# Reading substitutions in a minibinder against single-stranded DNA-binding protein

The target is single-stranded DNA-binding protein from Streptomycetaceae, which coats and protects exposed DNA strands. Its binding site is a surface of beta strands and adjoining loops, and the binder is a helical protein of 68 residues.

Target sequence: MNETVLCVVGNVATRPVYRELPNGPSARFRLAVTARYWDREKNVWTDGHTNFFTVWANRQLAVNVAASVEVGQPLVVQGRLKVRTEMREGQQQAWASADIDAVTIGHDLTRGTAAFRRSAKPETPARAETRPEPQWETPPPSEPDAQQDPETVLVT

Starting binder sequence: NLHQFLEFLGDLEEQAESPKVKAALRALIRKLRRKGSISRRDVNRFNREKERHQKNGKAEYAIVKRFL

Predicted starting complex, target first:
């Protein structure tokens, strides 16, 4: 009821760890969130402090994270913040960790493009359904060729 | 925050596939715990081991460098 909700924008810092738990799929990764400031003297954006969050995803979100999220990718994460205090072994000082129980995760489109694929629904056998797409007053696309990427060279 | 960064480096060490990259990360973690800071030289050494032994290291290097 009195949960702290936040929205953060950052970069994936570790590869998601995916596990099938008794209560459903789970995924965990770390997110690096760097504050950025406009430097008025130099007219440039400047990096400030970086916070690291542990992001937790459950059920279908966990499956989608495991399939879609890679180190370095820019994300927007909305969820509930939990701060944990832990005593390090052999230390008198407590350590604070910041966890986000994610509600929504998306790629940050201010930094690039993403290909969307709808999640499969494994449950109800649905009737075949066709729903007309909403029509927009835009001309049809006319560009047939896509750019190709250079082939990756394997190094042994 | 130093604690958060150490947790991040620990995860990187566990996830590294190359024993040499793991060793470089352990050295970095040990220095951070002892001195509370690392240098650009330390980060560059890690990056060289990452580039030599694992692909896709640019994203990890960029994040580690942000701590400097």
């Amino acid at each position: 009821m009195n949960e702290t909700v936040l929205c953060v924008v950052g970069n994936v810092a570790t590869r998601p760890v995916y596990r099938e738990l008794p209560n459903g799929p789970s995924a965990r990764f770390r997110l690096a969130v760097t504050a950025r400031y406009w430097d008025r003297e130099k007219n440039v954006w400047t990096d400030g402090h970086t916070n690291f969050f542990t992001v937790w995803a459950n059920r279908q979100l966990a499956v989608n994270v495991a399939a879609s999220v890679e180190v370095g990718q820019p994300l927007v994460v909305q969820g509930r913040l939990k701060v944990r205090t832990e005593m390090r072994e052999g230390q008198q000082q407590a350590w604070a960790s910041a966890d986000i129980d994610a509600v929504t995760i998306g790629h940050d489109l201010t930094r690039g493009t993403a290909a969307f694929r709808r999640s499969a629904k494994p449950e109800t056998p649905a009737r075949a359904e066709t729903r007309p797409e909403p029509q927009w007053e835009t001309p049809p696309p006319s560009e047939p060729d896509a750019q190709q990427d250079p082939e990756t060279v394997l190094v042994t | 925050n130093l604690h958060q960064f150490l947790e991040f480096l620990g995860d990187l060490e566990e996830q590294a596939e190359s024993p040499k990259v793991k060793a470089a990360l352990r050295a970095l973690i040990r220095k951070l715990r002892r001195k509370g800071s690392i240098s650009r030289r330390d980060v560059n050494r890690f990056n060289r081991e990452k580039e030599r032994h694992q692909k896709n290291g640019k994203a990890e290097y960029a994040i580690v460098k942000r701590f400097l």

At the start, the binder's helix 1 lays aromatic side chains against target F52 and pairs acidic ones with target R28 and R30, while helix 4 reaches target N11, A13 and V71. All structures and effects here come from comparing computer predictions, not from measurement. Each mutant is made from, and judged against, the best design so far, called the current lead.

## 1. Mutant D11M/L12Q

Does predicted binding survive D11M/L12Q intact? No, it weakens sharply. In helix 1, D11 forms salt bridges with target R28 and R30, while L12 only grazes target A13 and T14. The mutant cannot be placed reliably, plausibly because methionine offers the arginines no countercharge, though L12Q may contribute.

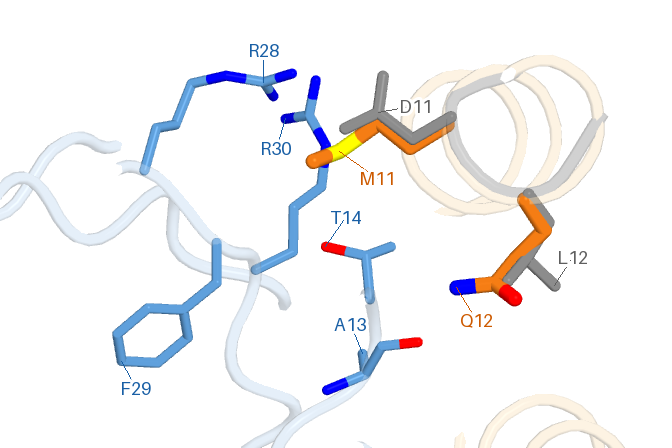
D11M/L12Q near target A13, T14, R28 and R30, with old side chains gray, new ones orange and target residues blue. Here and below, any dashes link polar atoms that lie close in one sampled model; a bond that most other predictions lack is treated as absent in the text.

## 2. Mutant L6Y/R33A/K55N

Does L6Y/R33A/K55N reduce the binder's predicted affinity for the target? Yes, it reduces it. L6 in helix 1 rests on target W95, whereas R33 in helix 2 and K55 in a loop make no lasting contact. Tyrosine may fit less well against the tryptophan, but without a dependable model of the complex, that is a guess.

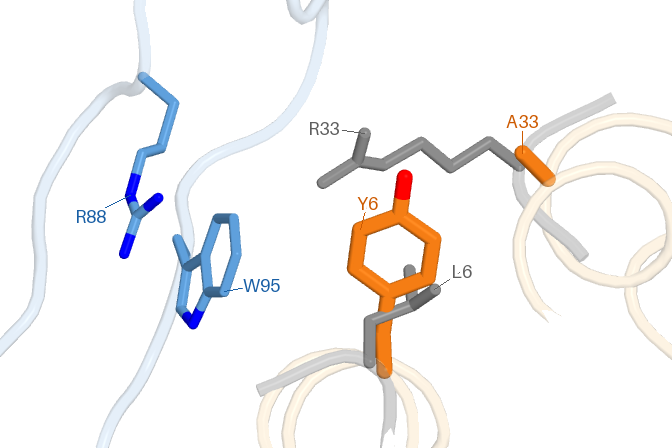
L6Y and R33A, shown with target R88 and W95.

## 3. Mutant L12T/Q15V

Is L12T/Q15V predicted to be a help, a hindrance, or neither for binding? A large hindrance. Q15 in helix 1 hydrogen-bonds to the backbone of target R15, which a valine side chain cannot do. Both new residues are also beta-branched and may unsettle the helix. No clear binding arrangement emerges.

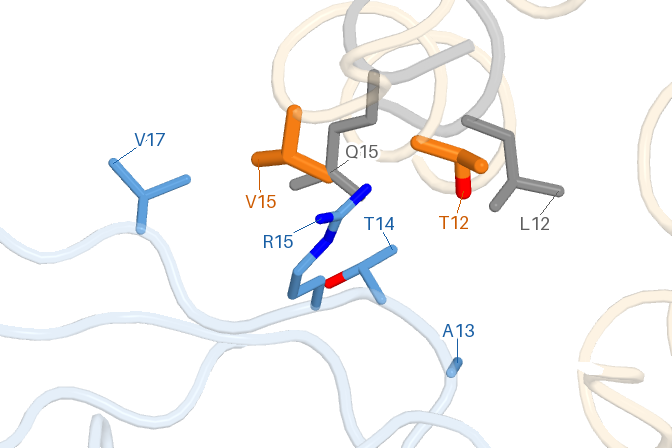
L12T/Q15V beside target A13, T14, R15 and V17.

## 4. Mutant F5V/F8Y

Does modelled binding come through F5V/F8Y unharmed? No, it falls steeply. Both phenylalanines of helix 1 press against target F52, and F8 also covers target A13 and T14. Valine shrinks this nonpolar patch and tyrosine adds a hydroxyl to it, so either could explain why the mutant's position becomes uncertain.

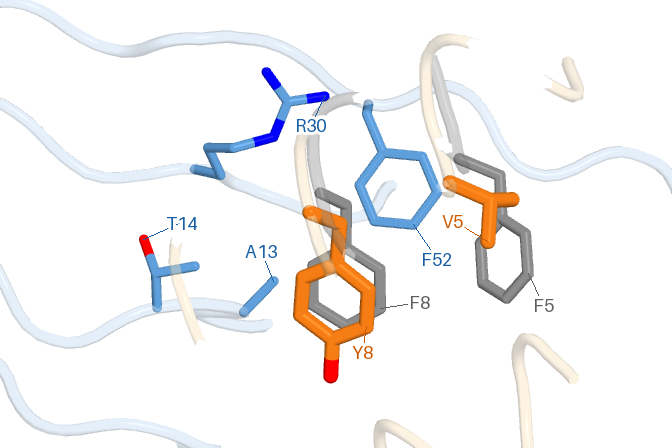
F5V/F8Y with target A13, T14, R30 and F52.

## 5. Mutant Q15T/I63Y

Does Q15T/I63Y lower the expected affinity? Yes, greatly. Threonine is probably too short to keep Q15's bond to the backbone of target R15. In helix 4, I63 sits against target A13 and F52, where tyrosine may be too bulky. The predicted complex is too doubtful to confirm either idea.

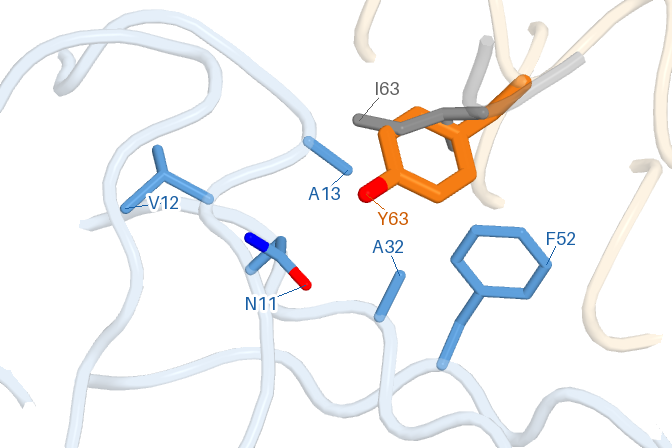
I63Y among target N11, A13, A32 and F52.

## 6. Mutant R40D/N47F

What is the computed verdict on R40D/N47F: a help, a hindrance, or neither for binding? A large help, and this mutant becomes the current lead. Neither helix 3 position touches the target steadily, before or after, so direct contacts do not explain the gain. Elsewhere, binder I63 gains contact with target A32 and binder F67 with target T50 and F52, while binder R66 loses its hydrogen bond to target T34. The effect may be indirect, through the seating of helix 4.

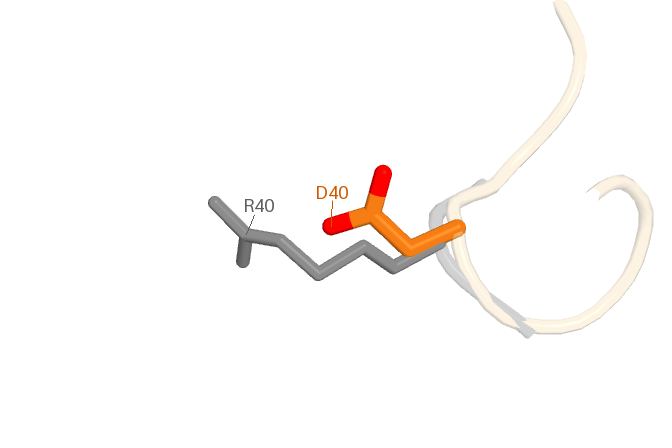
R40D, with no target residue near enough to draw.

## 7. Mutant Q4M/D11S/F67Y

Is binding predicted to survive Q4M/D11S/F67Y intact? No, it weakens severely, with no trustworthy placement on the target. Methionine cannot replace Q4's hydrogen bond to the backbone of target F52, and serine lacks the charge behind D11's salt bridges. F67Y also puts a hydroxyl on a ring lying against target T50 and F52. Any of these could matter.

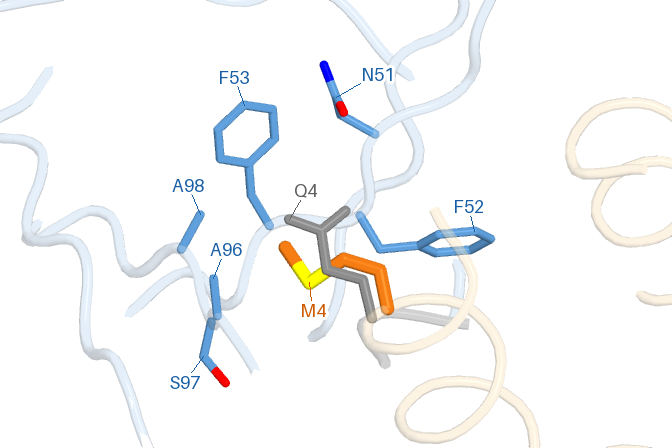
Q4M near target N51, F52, F53 and S97.

## 8. Mutant E7Y/R66Y

Does E7Y/R66Y reduce the computed affinity? Yes, by a wide margin. E7 forms a salt bridge with target R30 and a hydrogen bond with target S97. R66 bonds to target N11 but lies near the like-charged target R111. The mutant finds no convincing fit, suggesting that any relief from repulsion fails to repay the lost polar contacts.

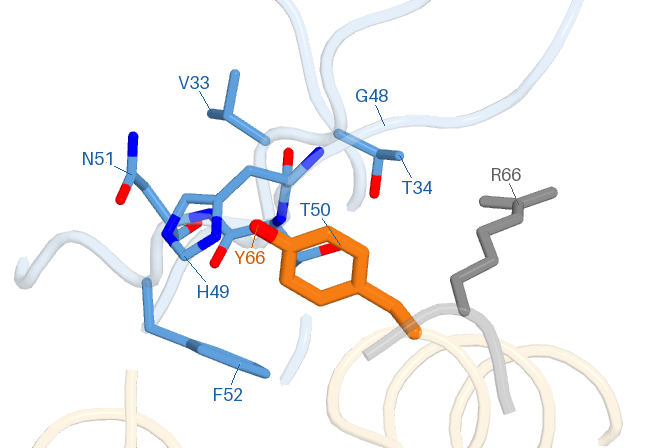
R66Y with target T34, H49, T50 and F52.

## 9. Mutant I29M/K55R/I63M

Should I29M/K55R/I63M be expected to help binding, hinder it, or do neither? It is predicted to hinder it badly. Of the original residues, only I63 holds the target, at A13, A32 and F52. I29 in helix 2 and K55 in the loop could matter through the binder's own shape. With the complex unresolved, the cause remains open.

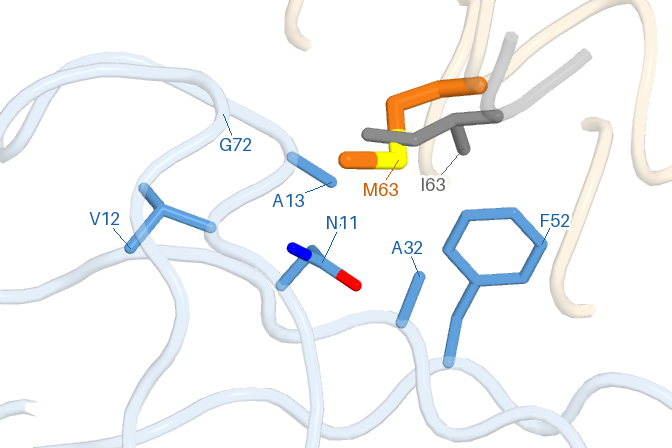
I63M among target A13, A32, F52 and G72.

## 10. Mutant H3F/D11E

Does predicted binding hold up under H3F/D11E? No, it weakens. H3 in helix 1 touches target W95 and hydrogen-bonds to target S97. F3 spreads over target W95, A96 and S97 but cannot make that bond, and binder E7 loses its own bond to the same serine. E11 keeps both salt bridges but no longer nestles against target R30. These losses may outweigh the broader aromatic contact.

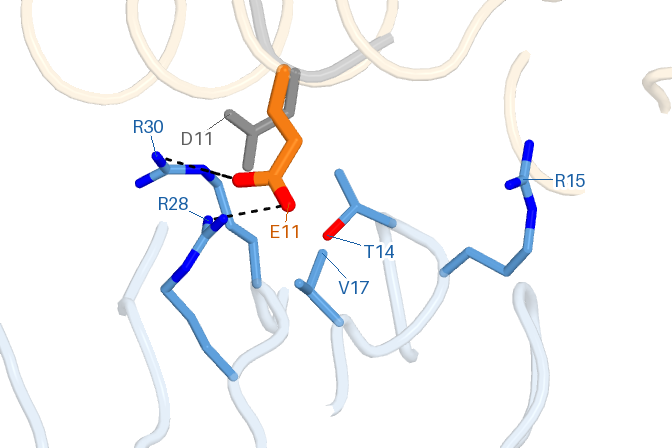
D11E beside target T14, R28 and R30.

## 11. Mutant E51L/I63M

Does E51L/I63M cost the binder any predicted affinity? No, it raises it, and both substitutions are carried forward. In helix 3, L51 reaches target G72, where E51 had no stable contact, while M63 gives up the contacts of I63.

The binder shifts on the target. Helix 4 lets go of target V71 and T50, while in helix 3, D40 hydrogen-bonds to target H49 and V43 meets target F52. This exchange of helices probably underlies the gain. I63M also appears in mutant 9, so its value seems to depend on context.

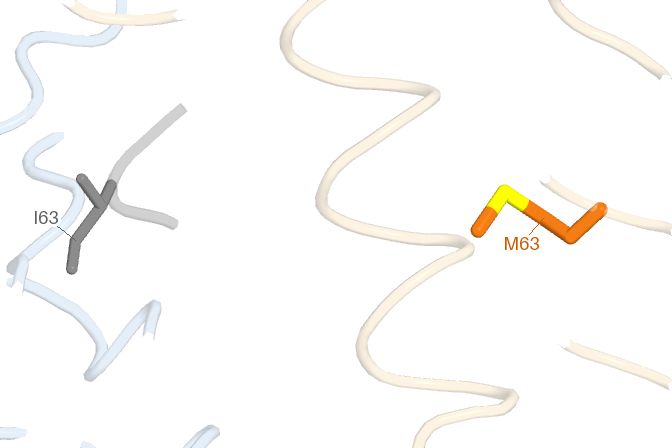
I63M, with no target residue within drawing range.

## 12. Mutant F5Q/V43R

For modelled binding, is F5Q/V43R a help, a hindrance, or neither? A serious hindrance. F5 and V43 approach target F52 from helices 1 and 3. Polar glutamine and long, charged arginine probably disrupt this nonpolar cluster, and the mutant has no well-defined position.

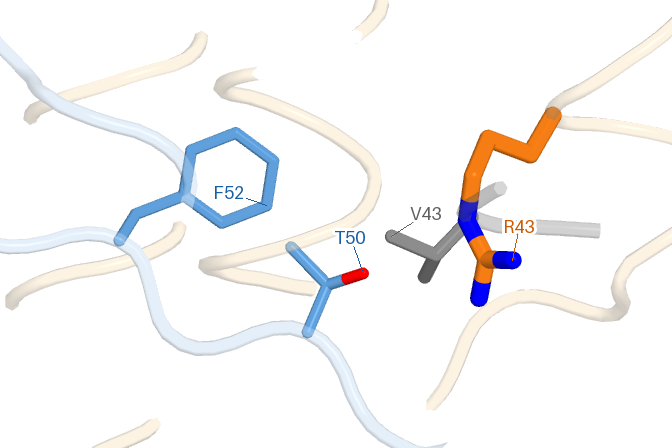
V43R next to target T50 and F52.

## 13. Mutant F8R/L51I

Does computed binding survive F8R/L51I intact? No, it drops heavily, and the docking becomes unreliable. F8R replaces the ring covering target A13, T14 and F52 with a positive charge near target R30. That seems the likelier cause, although isoleucine also reshapes the side chain facing target G72.

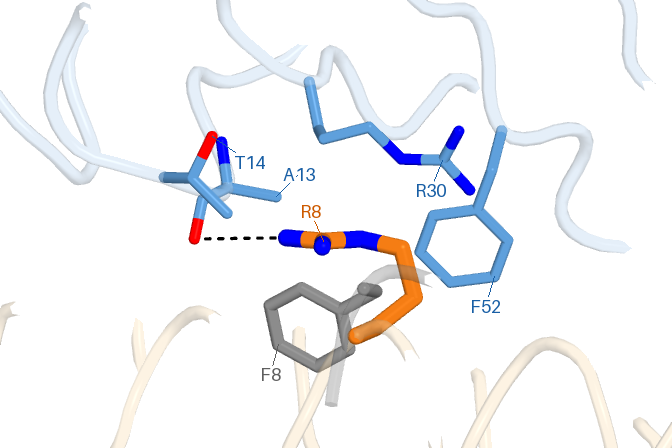
F8R with target A13, T14, R30 and F52.

## 14. Mutant F47Y/L51M

Does F47Y/L51M reduce the modelled affinity? Yes, drastically. In the current lead, F47 now lies on target N11, A13 and A32, and L51 on target G72. Neither replacement keeps a steady contact. The binder shifts, regaining some helix 4 contacts, but F5, E7 and D40 lose interactions with target F52, S97 and H49, respectively. Even conservative changes can apparently unseat helix 3.

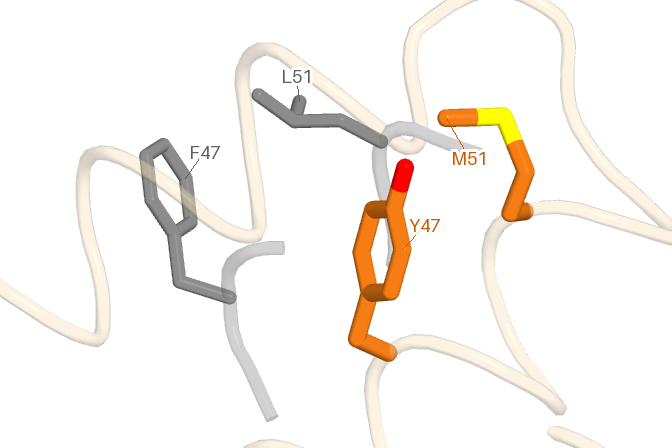
F47Y/L51M, with no target residue close enough to show.

## 15. Mutant D11W/V43W

How do the predictions judge D11W/V43W for binding: help, hindrance, or neither? A major hindrance. One tryptophan removes the charge paired with target R28 and R30, and the other replaces a compact contact with target F52. Lost salt bridges and crowding are reasonable suspects, though no credible complex is available to check.

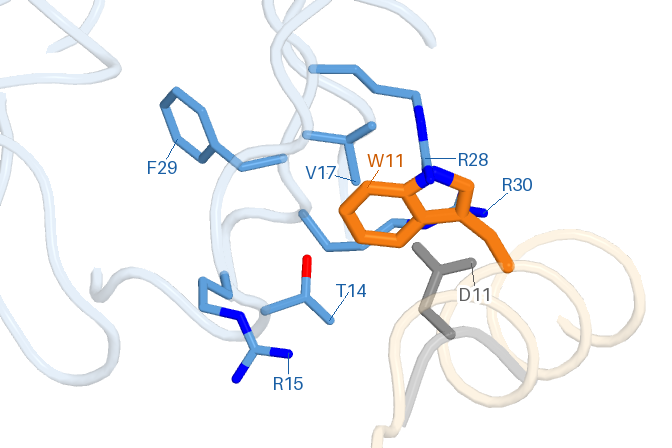
D11W near target T14, R15, R28 and R30.

## 16. Mutant K50Y/Q54R/G57P

Does predicted binding withstand K50Y/Q54R/G57P? Yes, and it improves, making this mutant the current lead. Where K50 only brushes target V71, Y50 leans on it and hydrogen-bonds to the backbone of target A13. R54 keeps Q54's contact with target V71 and adds a bond to its backbone. These bonds plausibly anchor helix 3. P57 has no steady target contact but may stiffen the start of helix 4, so the credit cannot be divided.

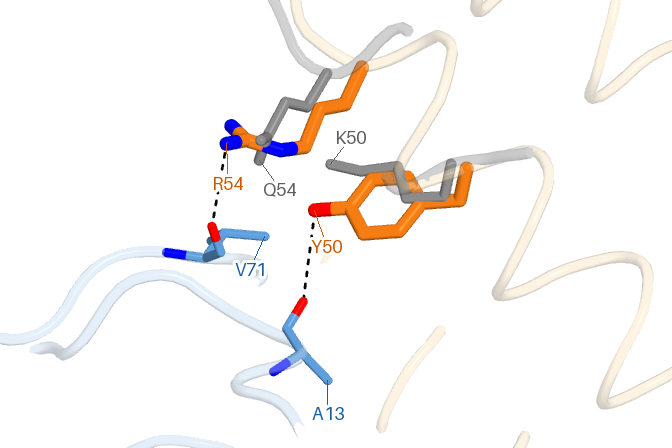
K50Y and Q54R beside target A13 and V71.

## 17. Mutant V43S/H53Y/R54Y

Does V43S/H53Y/R54Y lower the predicted affinity? No, it leaves it about as is, and the current lead stays. S43 loses valine's contact with target F52, and Y54 still touches target V71 but drops the backbone bond. Binder position 53 stays off the interface. The contacts do not explain why these losses cost so little.

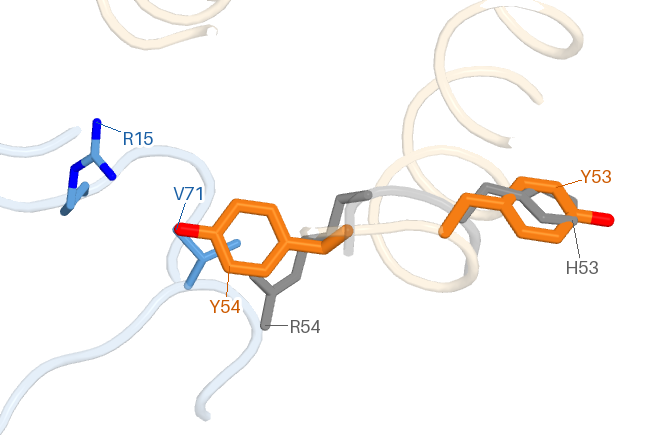
H53Y and R54Y with target R15 and V71.

## 18. Mutant V43I/F47N

Is V43I/F47N a help, a hindrance, or neither for expected binding? A hindrance. I43 keeps contact with target F52 and adds target T50, but N47 touches only target F52, leaving the patch at target N11, A13 and A32. Binder Y50 also loses its hold on target A13 and V71. As in mutant 14, losing phenylalanine is the likely problem, though it is never tested alone.

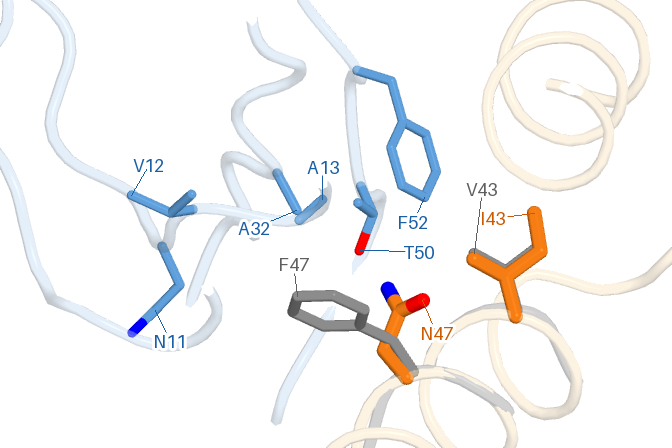
V43I/F47N among target N11, A13, A32, T50 and F52.

## 19. Mutant F8L/D11E/Y50R

Does modelled binding survive F8L/D11E/Y50R intact? No, it weakens greatly. L8 touches target R30 and F52 but leaves target A13 and T14. R50 loses tyrosine's backbone bond and only skims the surface, while E11 retains both salt bridges. Binder Q4 also releases target F52, H3 switches its hydrogen bond from target S97 to W95, and Q15 gains a backbone bond to target R15. Poorer coverage around target A13 probably contributes to the decline.

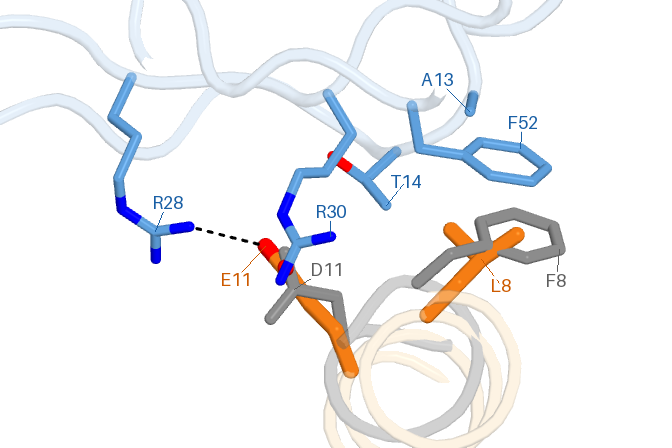
F8L and D11E with target A13, T14, R28, R30 and F52.

## What this target wants from a binder

The best design overall is mutant 16, which carries R40D/N47F/K50Y/E51L/Q54R/G57P/I63M and is predicted to bind far better than the start, with a confidently modelled interface.

Final binder sequence: NLHQFLEFLGDLEEQAESPKVKAALRALIRKLRRKGSISDRDVNRFFREYLRHRKNPKAEYAMVKRFL

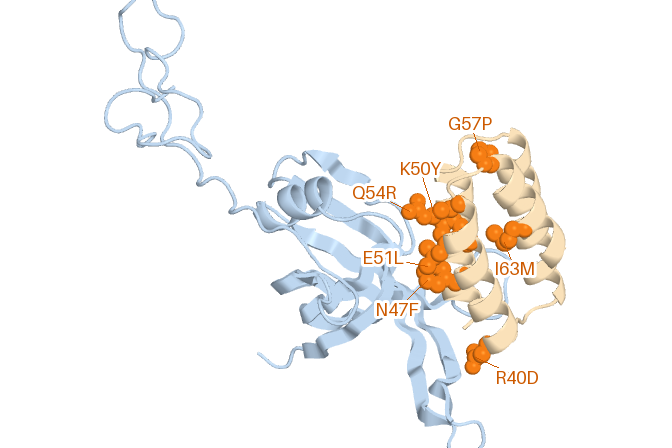
The whole final complex, with the target pale blue, the binder pale orange and side chains that differ from the start as orange spheres.

The predictions favor an interface carried by helices 1 and 3. On helix 1, they favor phenylalanines at 5 and 8 against target F52, with acidic E7 and D11 facing the target's arginines. H3, Q4 and Q15 supply the surrounding hydrogen bonds.

On helix 3, they favor phenylalanine at 47 over target A13 and A32, leucine at 51 against target G72, and tyrosine at 50 reaching the target backbone. Polar D40, N44 and R48 engage the target stretch from D47 to T50. Binder positions 43 and 54 look more tolerant, although mutants with arginine or tryptophan at 43 fare poorly.

Because the substitutions come in groups, these preferences are inferences. The predictions argue against removing the helix 1 acids, shrinking the central phenylalanines or making them polar, and trading the hydrogen bonds of helix 1 for nonpolar bulk.